# Shaping an antibody against the toxin RelE

The target was RelE from Rhodospirillales, the toxin of a bacterial toxin–antitoxin addiction module. The site spanned helices near both ends of its chain, along with neighboring strands and loops.

Target sequence: MTIVETRAFISRAADLMDEDDRDALKTMLAADPECGAVMRGTGGVRKVRVALQGRGKSGGARVVYYYRNEAMPLFLLTVFAKTEKDNLSRAERNDLAALVQVLVDTYGKRP

Starting antibody Fv: VH: QVQLVQSGAEVKKPGASVKVSCKAFGYTQHIVMPHWVRQAPGQGLEWVGWIFDPFGLPNYAQKFQGRVTMTRDTSISTAYMELSRLRSDDTAVYYCAREVLIYGGIDIWGQGTMVTVSS VL: DIQMTQSPSSVSASVGDRVTIACRASESIDFYLNWYQQRPGKAPQLLIYANKHLFSGVPSRFSGSGSGTDFTLTINSLQPEDFATYYCQQSTVVNYTFGGGTKLEIK

Here is the predicted structure of the unmutated complex.
């Protein structure tokens, strides 16, 4: 399975996750790419909670990713701490749907 | 094919603000992951910042923190950069650009907008 | 911020020459290094992304190499249209940074 980190994910992960946290995330998603819950109105973007090493915080981080099938990579889109944000607005959901469409058009398998 | 068209040149006095627009045309008209890059006359490229579409949370280069605001309106496929408290050393061409390559390559650039700040 | 240092700042070369341009990062950027060409009066254009991948429509005489902190852009068999300024740019972390540029003059 190919897992690709967007620049947005890398930037935000630098503040929230160490290398071990990121490796654990990739291992978990490689084993079960559909483990995150689909967020409504996003065109299939998923959210999964991960624990942060050494933080002891109950909420951990929320990882936002897109997985369609084995024909294209799984995309790590962003990450945020539970205390930063609890839910996505309608505008944010629409933006994710637009991003998904660009990813499918750019990286989706074609003849 | 995607094309980014920017608003016209601006001449401003020190202390004023400027707002540059960037409209996308073509196959996929969404302004997703817009970047702004500037270039002072005879100088190199300088990244100003970007706004990540899904959360609307901008990231600005440190030297522009507190003076720049980046927004977008996906309904009209347009991104905006506003720079306030202008100084003479803000004189530059300001490029909007779109990143669609997930490795951070900025593959589609606007034509640039000259902003001149003079007393 | 990650500093990107390019060398040389300018180079003169003849058509047919092989030219190399170096780019050094102040800390490891893995392979997240992009190269741009900017002709006078024009917007920059992406040449190479992720260190080694030619962007669509870029001639095969361009190539990228290196990893970690030290990267090289190579132009094999220089052509008249290659007269331009070349920039490297890191995309490992947000606050993208560009190198200072290398002006290539054809003589």
């Amino acid at each position: 399975m190919t897992i690709v980190e967007t620049r947005a994910f890398i930037s935000r992960a630098a503040d929230l996750m160490d290398e071990d946290d990121r490796d654990a995330l990739k291992t978990m998603l490689a084993a079960d790419p559909e483990c995150g819950a689909v967020m409504r109105g996003t065109g299939g973007v998923r959210k999964v909670r991960v624990a942060l090493q050494g933080r002891g915080k109950s909420g951990g981080a929320r990882v936002v990713y897109y997985y369609r099938n084995e024909a294209m990579p799984l995309f790590l889109l962003t990450v945020f701490a539970k205390t930063e944000k609890d839910n996505l607005s309608r505008a944010e959901r629409n933006d994710l749907a637009a991003l998904v469409q660009v990813l499918v058009d750019t990286y989706g398998k074609r003849p | 094919q995607v094309q980014l068209v920017q608003s016209g040149a601006e001449v401003k006095k020190p202390g004023a603000s400027v707002k540059v627009s960037c409209k996308a045309f073509g196959y996929t008209q969404h302004i997703v992951m817009p970047h702004w890059v500037r270039q002072a006359p005879g100088q190199g490229l300088e990244w100003v910042g970007w706004i990540f579409d899904p959360f609307g949370l901008p990231n600005y280069a440190q030297k522009f923190q507190g003076r720049v605001t980046m927004t977008r309106d996906t309904s009209i496929s347009t991104a905006y950069m506003e720079l306030s408290r202008l100084r003479s050393d803000d004189t530059a061409v300001y490029y909007c650009a779109r990143e669609v390559l997930i490795y951070g390559g900025i593959d589609i650039w606007g034509q640039g907008t000259m902003v001149t700040v003079s007393s | 911020d990650i500093q990107m240092t390019q060398s040389p700042s300018s180079v003169s070369a003849s058509v047919g020459d092989r030219v190399t341009i170096a780019c050094r990062a102040s800390e490891s950027i893995d392979f997240y290094l992009n190269w741009y060409q900017q002709r006078p009066g024009k917007a920059p254009q992406l040449l190479i992304y992720a260190n080694k991948h030619l962007f669509s429509g870029v001639p095969s005489r361009f190539s990228g190499s290196g990893s970690g902190t030290d990267f090289t852009l190579t132009i094999n068999s220089l052509q008249p249209e290659d007269f331009a300024t070349y920039y490297c740019q890191q995309s490992t972390v947000v606050n993208y940074t560009f190198g200072g540029g290398t002006k290539l003059e054809i003589k």

Numbering is sequential along each chain. Antibody residues carry a VH or VL label, and all others belong to RelE. Every structure and outcome here was computed, and none was measured in an experiment. Each step mutated the working design, meaning the best one so far.

## The CDR1 loops

Step 1 changed VH tyrosine 27 to proline in CDR-H1 and VL tyrosine 32 to arginine in CDR-L1. The starting antibody could not be placed reliably on RelE, so neither tyrosine had known partners. The variant scored below the start and was dropped. Its placement was also uncertain, leaving no contacts to explain the result.

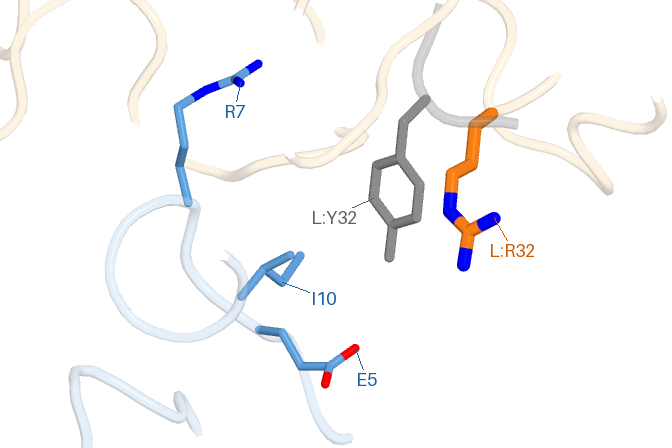
VL tyrosine 32 to arginine near RelE Glu5, Arg7 and Ile10, with the old side chain gray, the new one orange and target residues blue. Only one of the repeated predictions is pictured each time, with dashes for its possible hydrogen bonds; the text goes by what most predictions agree on, which may be fewer bonds.

## CDR-H2, CDR-L3 and the hydrophobic face

Step 2 changed VH leucine 57 to isoleucine in CDR-H2 and VL valine 94 to alanine in CDR-L3, again with no earlier contacts to consult. The pair was expected to enhance affinity and was carried forward.

The antibody now took a definite position, in which VH Ile57 had no consistent partner and VL Ala94 only grazed Ser11. Such sparse contacts did not explain the gain, though altered loop shapes might have contributed.

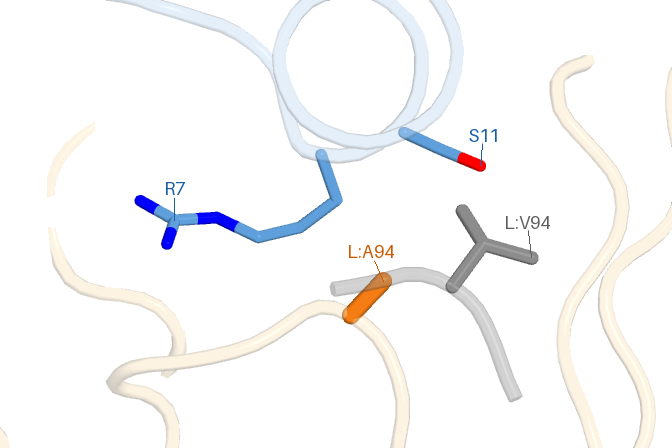
VL valine 94 to alanine beside RelE Arg7 and Ser11.

Step 3 touched all three heavy-chain loops, changing VH histidine 30 to serine, VH proline 54 to leucine and VH isoleucine 102 to threonine. The histidine had rested on Ala98, and the proline on Asp95, Leu96 and Leu99. The isoleucine had packed against Val4, Phe75 and Tyr107, with a backbone hydrogen bond to the last.

The variant scored far below the working design and lost its defined placement. Putting polar threonine in a hydrophobic patch was a plausible cause, but the other mutations could have shared the blame.

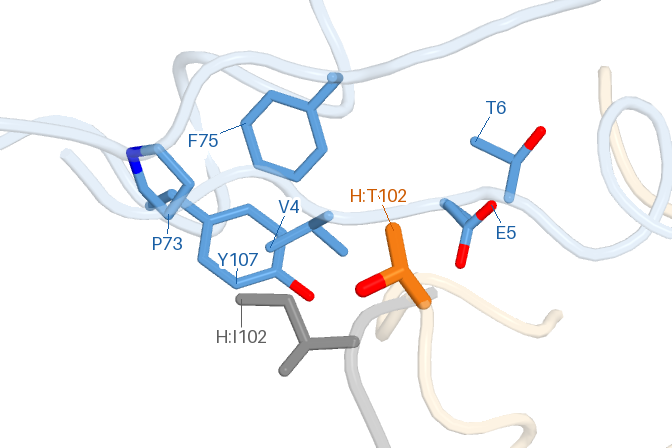
VH isoleucine 102 to threonine among RelE Val4, Phe75 and Tyr107.

Step 4 changed VH phenylalanine 55 to tryptophan and VL tyrosine 96 to threonine. The phenylalanine had lain against Thr78, Leu88, Glu92 and Leu96, and the tyrosine against Arg7. The result was expected to be a weaker binder, and no trustworthy complex emerged. Tryptophan may have been too bulky, or threonine may have given up aromatic packing with nothing in return.

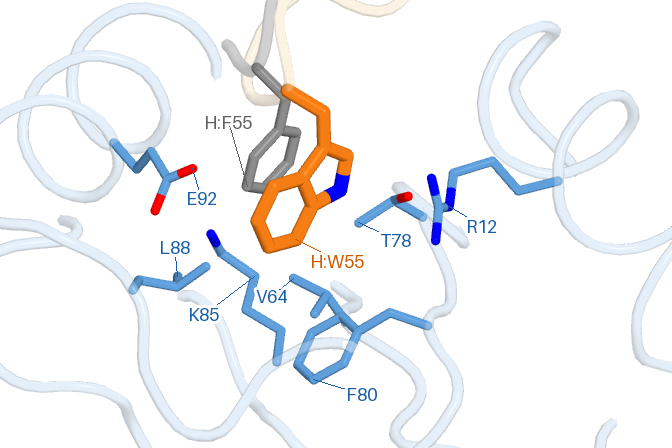
VH phenylalanine 55 to tryptophan near RelE Thr78, Leu88 and Glu92.

Step 5 changed VH phenylalanine 52 to leucine and VH proline 54 to leucine, both in CDR-H2. The phenylalanine had covered Ala8, Leu77 and Leu99, next to the proline's contacts with Asp95, Leu96 and Leu99. The mutations were expected to reduce affinity and left the antibody's position unresolved. Losing a broad ring over hydrophobic residues may have mattered, although neither mutation was tested alone.

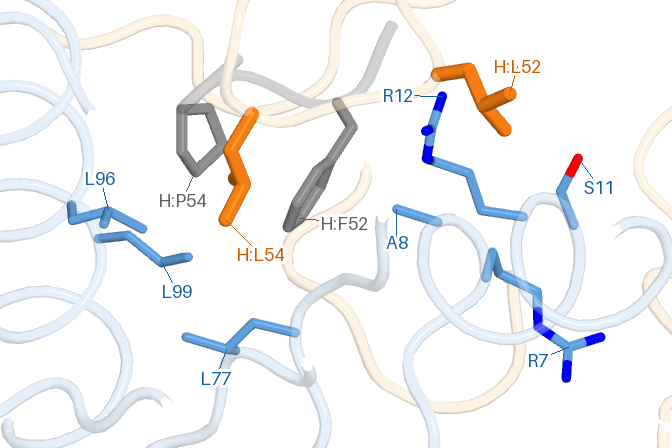
VH phenylalanine 52 and VH proline 54, each changed to leucine, near RelE Ala8, Leu77, Leu96 and Leu99.

## Around RelE Arg7

Step 6 changed only VL tyrosine 96 to aspartate, replacing the CDR-L3 ring that had leaned on Arg7. This variant was expected to be a much stronger binder and became the working design.

VL Asp96 formed a salt bridge with Arg7. The arginine also gained a salt bridge to VH Glu99 and traded a hydrogen bond with the backbone of VL Ser91 for one with that of VL Val93, while VH Met33 settled against Ala8. Charge pairing was the likely reason for the gain, and it was something the neutral threonine of step 4 could not supply.

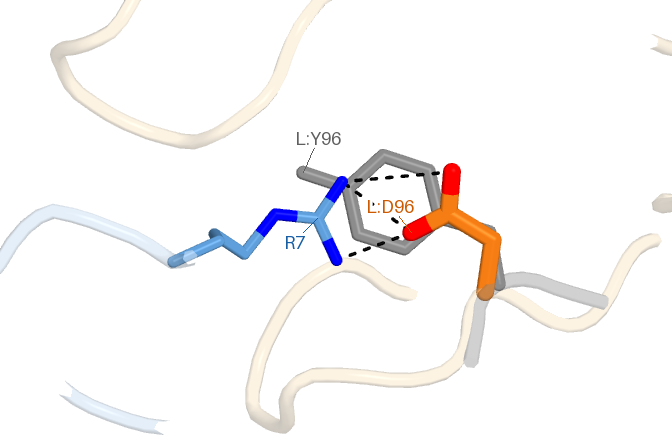
VL tyrosine 96 to aspartate beside RelE Arg7.

Step 7 changed VH methionine 33 to glutamate, VH glutamate 99 to aspartate and VL valine 93 to threonine. These residues had provided, respectively, packing on Ala8, a salt bridge to Arg7 and a backbone hydrogen bond to Arg7. The combination scored far below the working design and could not be positioned with confidence. Adding one acid while shortening another may have unsettled the arrangement around the arginine, but no single culprit could be identified.

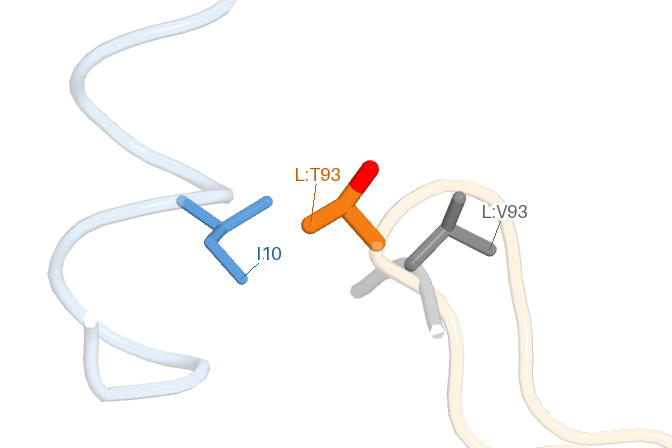
VL valine 93 to threonine near RelE Ile10, with the variant overlaid on the earlier design's pose.

Step 8 changed VH proline 54 to leucine, VH glutamate 99 to aspartate and VL serine 91 to threonine. The proline had sat on Asp95, Leu96 and Leu99, the glutamate had paired with Arg7, and the serine had brushed that arginine. The variant scored above the working design and replaced it.

The antibody shifted, bringing VH Leu54 against Glu92, Asp95 and Leu96, VH Ile31 against Ala98 and Leu99, and VH Phe55 against Lys85. VH Asp99 made no salt bridge, and VL Thr91 only skimmed Arg7 and Ile10. The new packing may have outweighed the lost contacts. Both VH mutations had appeared in rejected variants, a reminder that a combination's result need not apply to each member.

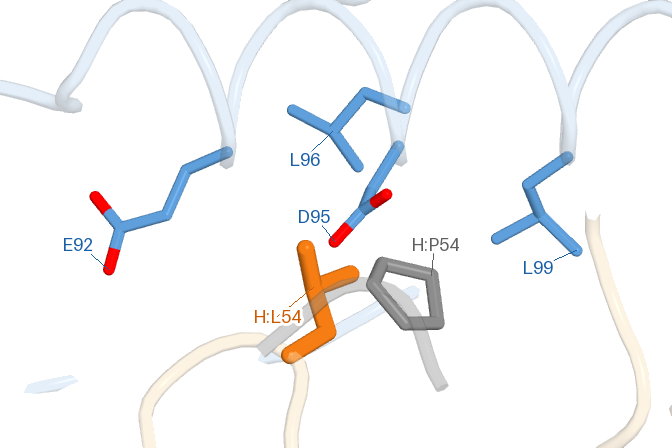
VH proline 54 to leucine alongside RelE Glu92, Asp95, Leu96 and Leu99.

## The CDR3 loops and their neighbors

Step 9 changed VH methionine 33 to glutamate, VH isoleucine 102 to valine and VL valine 93 to threonine. The methionine no longer had a regular partner, the isoleucine had touched Val4, Phe75 and Tyr107, and the valine's backbone had bonded to Arg7. The variant scored about level with the working design and was not adopted.

VH Glu33 made no lasting contact, VL Thr93 kept the backbone bond, and the shorter VH Val102 lost Phe75. VL Thr91 packed more closely on Arg7, so small gains and losses may have canceled.

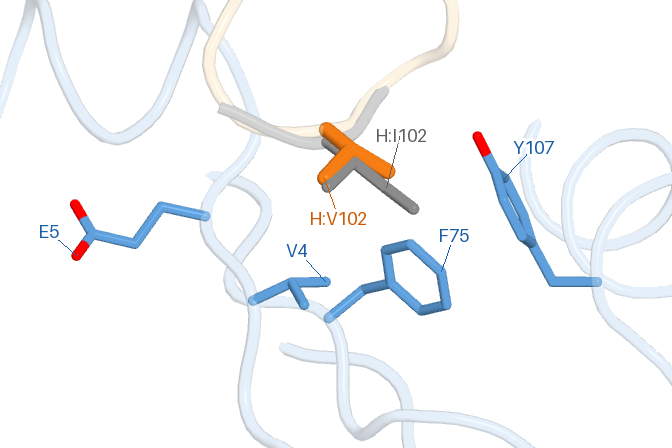
VH isoleucine 102 to valine near RelE Val4, Phe75 and Tyr107.

Step 10 changed only VH glycine 104 to asparagine, at a CDR-H3 position in light contact with Arg7. The mutation was expected to reduce affinity sharply.

VH Asn104 packed on Arg7 and made a backbone hydrogen bond to it, yet contacts rearranged elsewhere. VH Ile31 left Ala98 and Leu99, and VH Phe55 exchanged Glu92 for Phe80. Glycine's small size or backbone freedom probably allowed a fit that the added local contacts could not make up for.

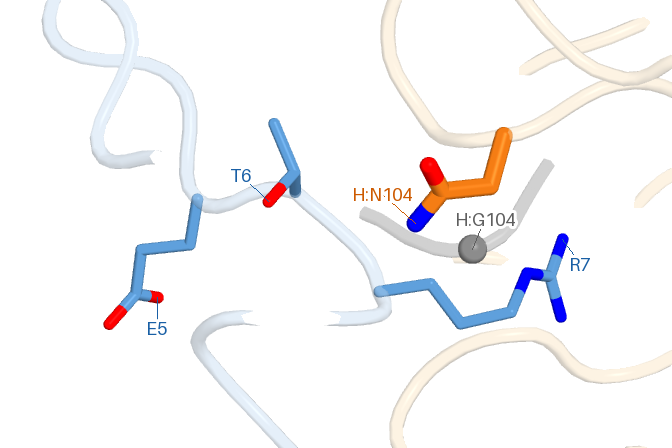
VH glycine 104 to asparagine beside RelE Glu5, Thr6 and Arg7.

Step 11 changed VH valine 32 to histidine, VL valine 93 to threonine and VL asparagine 95 to leucine. The first had no persistent contact, the second had bonded to Arg7 through its backbone, and the third had just reached Arg7. The result was expected to be a weaker binder.

The new residues behaved much like the old ones. Elsewhere, VH Leu101 gained Val102, while VH Tyr103 lost its hydrogen bond to the backbone of Ile3, so the cost may have been indirect.

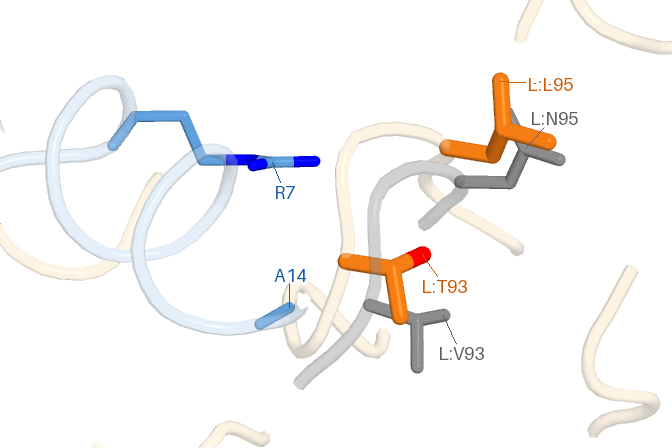
VL valine 93 to threonine and VL asparagine 95 to leucine near RelE Arg7 and Ala14.

Step 12 changed VH methionine 33 to glutamate, VL threonine 92 to valine and VL valine 93 to threonine. The methionine had lacked a stable contact, the threonine had grazed Ile10 and Ala14, and the valine had held its backbone bond to Arg7. The set was expected to enhance affinity and entered the working design.

VH Glu33 remained unengaged, VL Val92 added a faint contact with Ser11, and VL Thr93 preserved the bond. The likelier benefits lay elsewhere: VL Asp30 formed a salt bridge with Arg22, and VH Tyr103 packed on Ile10. Unlike step 9, this variant both added VL Val92 and retained VH Ile102, so either could explain the difference.

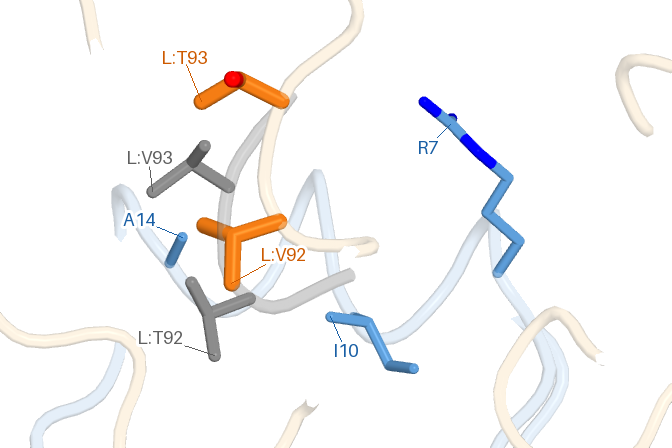
VL threonine 92 to valine and VL valine 93 to threonine near RelE Arg7, Ile10 and Ala14.

## CDR-H3 and RelE's first strand

Step 13 changed VH histidine 30 to threonine, VH isoleucine 102 to valine and VH glycine 104 to asparagine. The histidine had lightly touched Asp105, and the glycine Glu5 and Arg7, while the isoleucine had nestled against Val4, Phe75 and Tyr107. The variant scored far below the working design, with no dependable placement. The asparagine was the leading suspect, given its effect alone in step 10.

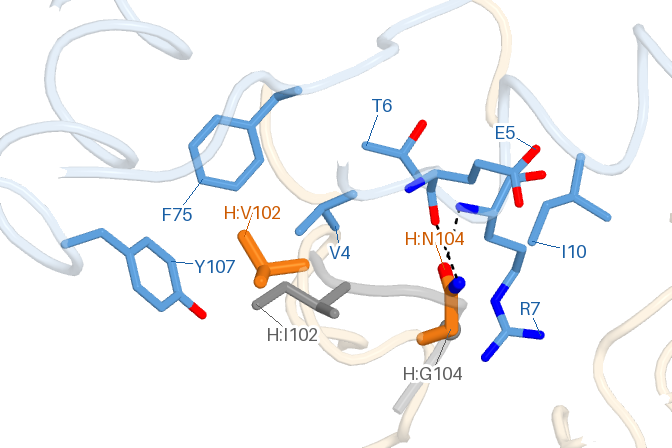
VH isoleucine 102 to valine and VH glycine 104 to asparagine near RelE Val4, Arg7, Phe75 and Tyr107.

Step 14 combined VH proline 58 to isoleucine with VH isoleucine 102 to valine and VH glycine 104 to asparagine. The CDR-H2 proline had no regular partner, and the other two started from the contacts just described. This design was expected to be a much weaker binder.

VH Ile58 stayed unengaged as the antibody shifted. VH Asn104 hydrogen-bonded to the backbone of Glu5 and Arg7, but VH Val102 packed only on Leu103 and Tyr107, and VH Tyr103 lost its bonds to Ile3 and Glu5. The loop seemed to have accommodated asparagine at the expense of its pairing with the strand.

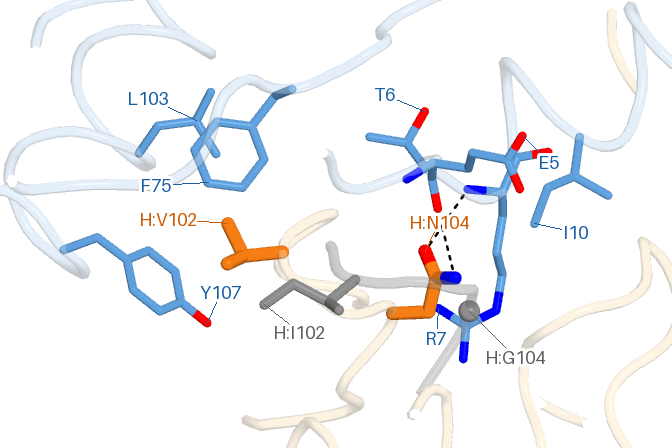
VH isoleucine 102 to valine and VH glycine 104 to asparagine near RelE Glu5, Arg7, Leu103 and Tyr107.

Step 15 changed VH histidine 30 to threonine, VH proline 34 to threonine and VH isoleucine 102 to valine. The histidine had skimmed Asp105, the proline had no steady partner, and the isoleucine had met Val4, Phe75 and Tyr107. The mutations were expected to reduce affinity greatly, and the complex became uncertain. Because the valine had been tolerated in step 9, a change in CDR-H1 shape was a reasonable but unproven explanation.

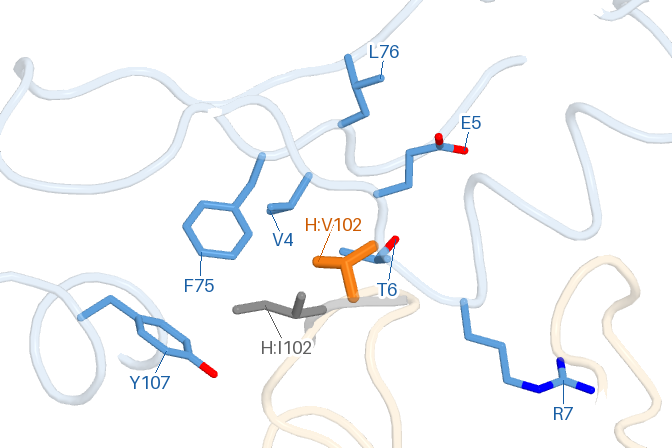
VH isoleucine 102 to valine near RelE Val4, Phe75 and Tyr107, with the variant overlaid on the earlier design's pose.

Step 16 changed VH glutamine 29 to phenylalanine, VH isoleucine 102 to threonine and VH tyrosine 103 to isoleucine. The glutamine had no consistent contact, and the isoleucine had occupied its hydrophobic patch. The tyrosine had packed on Val4, Glu5 and Ile10, hydrogen-bonded to Lys26 and the Ile3 backbone, and paired backbone to backbone with Glu5.

The variant scored far below the working design and had no reliable position. Isoleucine lacks tyrosine's ring and hydroxyl, and threonine is a poor match for a hydrophobic surface, so both CDR-H3 mutations plausibly contributed.

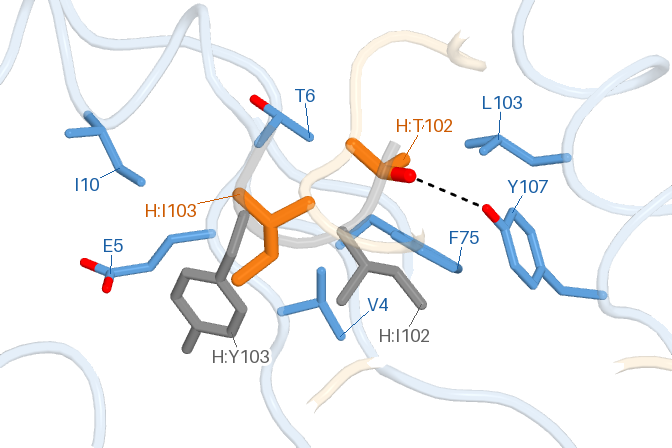
VH isoleucine 102 to threonine and VH tyrosine 103 to isoleucine near RelE Val4, Glu5, Ile10 and Tyr107.

Step 17 changed VH leucine 101 to valine and VH isoleucine 102 to valine. The leucine had rested on Leu99 and Leu103, and the isoleucine on Val4, Phe75 and Tyr107. The result was expected to be a far weaker binder.

VH Val101 exchanged Leu99 for Thr6, VH Val102 lost Phe75, and VH Tyr103 lost its bond to Lys26. Shortening two adjacent side chains probably left the hydrophobic surface poorly filled.

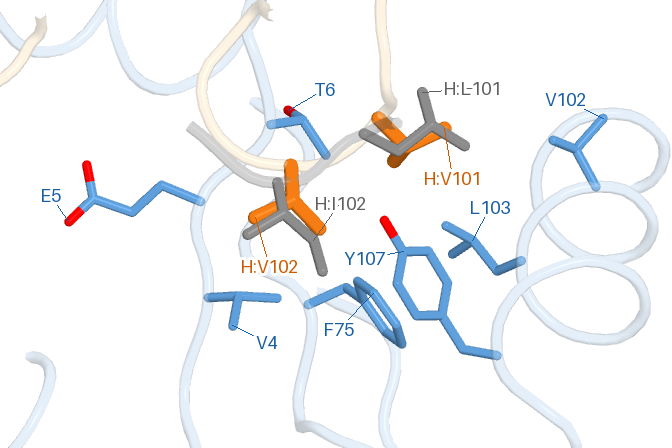
VH leucine 101 and VH isoleucine 102, each changed to valine, near RelE Val4, Phe75, Leu103 and Tyr107.

## The whole interface

The best design came from step 12. It carried the mutations of steps 2, 6, 8 and 12, had a confidently modeled interface and was expected to be a much stronger binder than the start.

Final sequence: VH: QVQLVQSGAEVKKPGASVKVSCKAFGYTQHIVEPHWVRQAPGQGLEWVGWIFDLFGIPNYAQKFQGRVTMTRDTSISTAYMELSRLRSDDTAVYYCARDVLIYGGIDIWGQGTMVTVSS VL: DIQMTQSPSSVSASVGDRVTIACRASESIDFYLNWYQQRPGKAPQLLIYANKHLFSGVPSRFSGSGSGTDFTLTINSLQPEDFATYYCQQTVTANDTFGGGTKLEIK

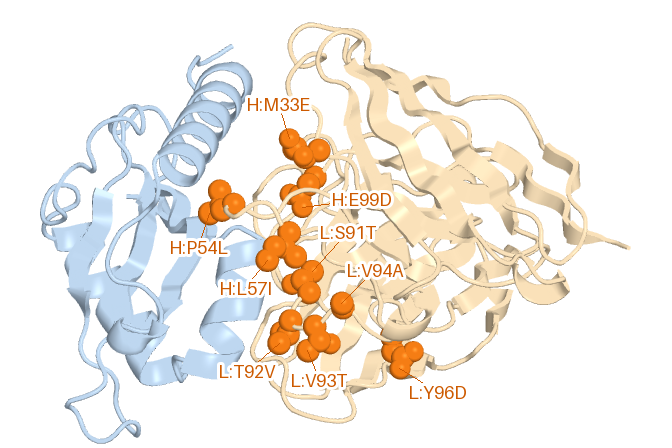
The final complex, with RelE pale blue, the antibody pale orange and side chains that differ from the start as orange spheres.

The predictions favored an acidic side chain at VL position 96, near RelE Arg7. Aspartate there was the only gain traced to one mutation, although its salt bridge was not among the final model's main contacts. In that model, Arg7 lay against VH Trp47 and VH Trp50 and bonded to the backbone of VL Thr93.

They also favored substantial hydrophobic side chains on the heavy-chain loops. VH Phe52, VH Leu54 and VH Phe55 covered the surface around Leu77, Leu88, Leu96 and Leu99, while VH Leu101 and VH Ile102 reached Val4, Phe75, Leu103 and Tyr107. At the polar edges, the favored design paired VH Asp53 with Arg12 and VL Asp30 with Arg22, and used VH Tyr103 and VL Tyr32 for both packing and hydrogen bonds around Glu5.

The clearest thing to avoid was asparagine in place of VH Gly104. With less certainty, since the mutations came in groups, the predictions also disfavored shortening VH Leu101 and VH Ile102 together, placing threonine at VH position 102, and removing the rings of VH Phe52 or VH Tyr103.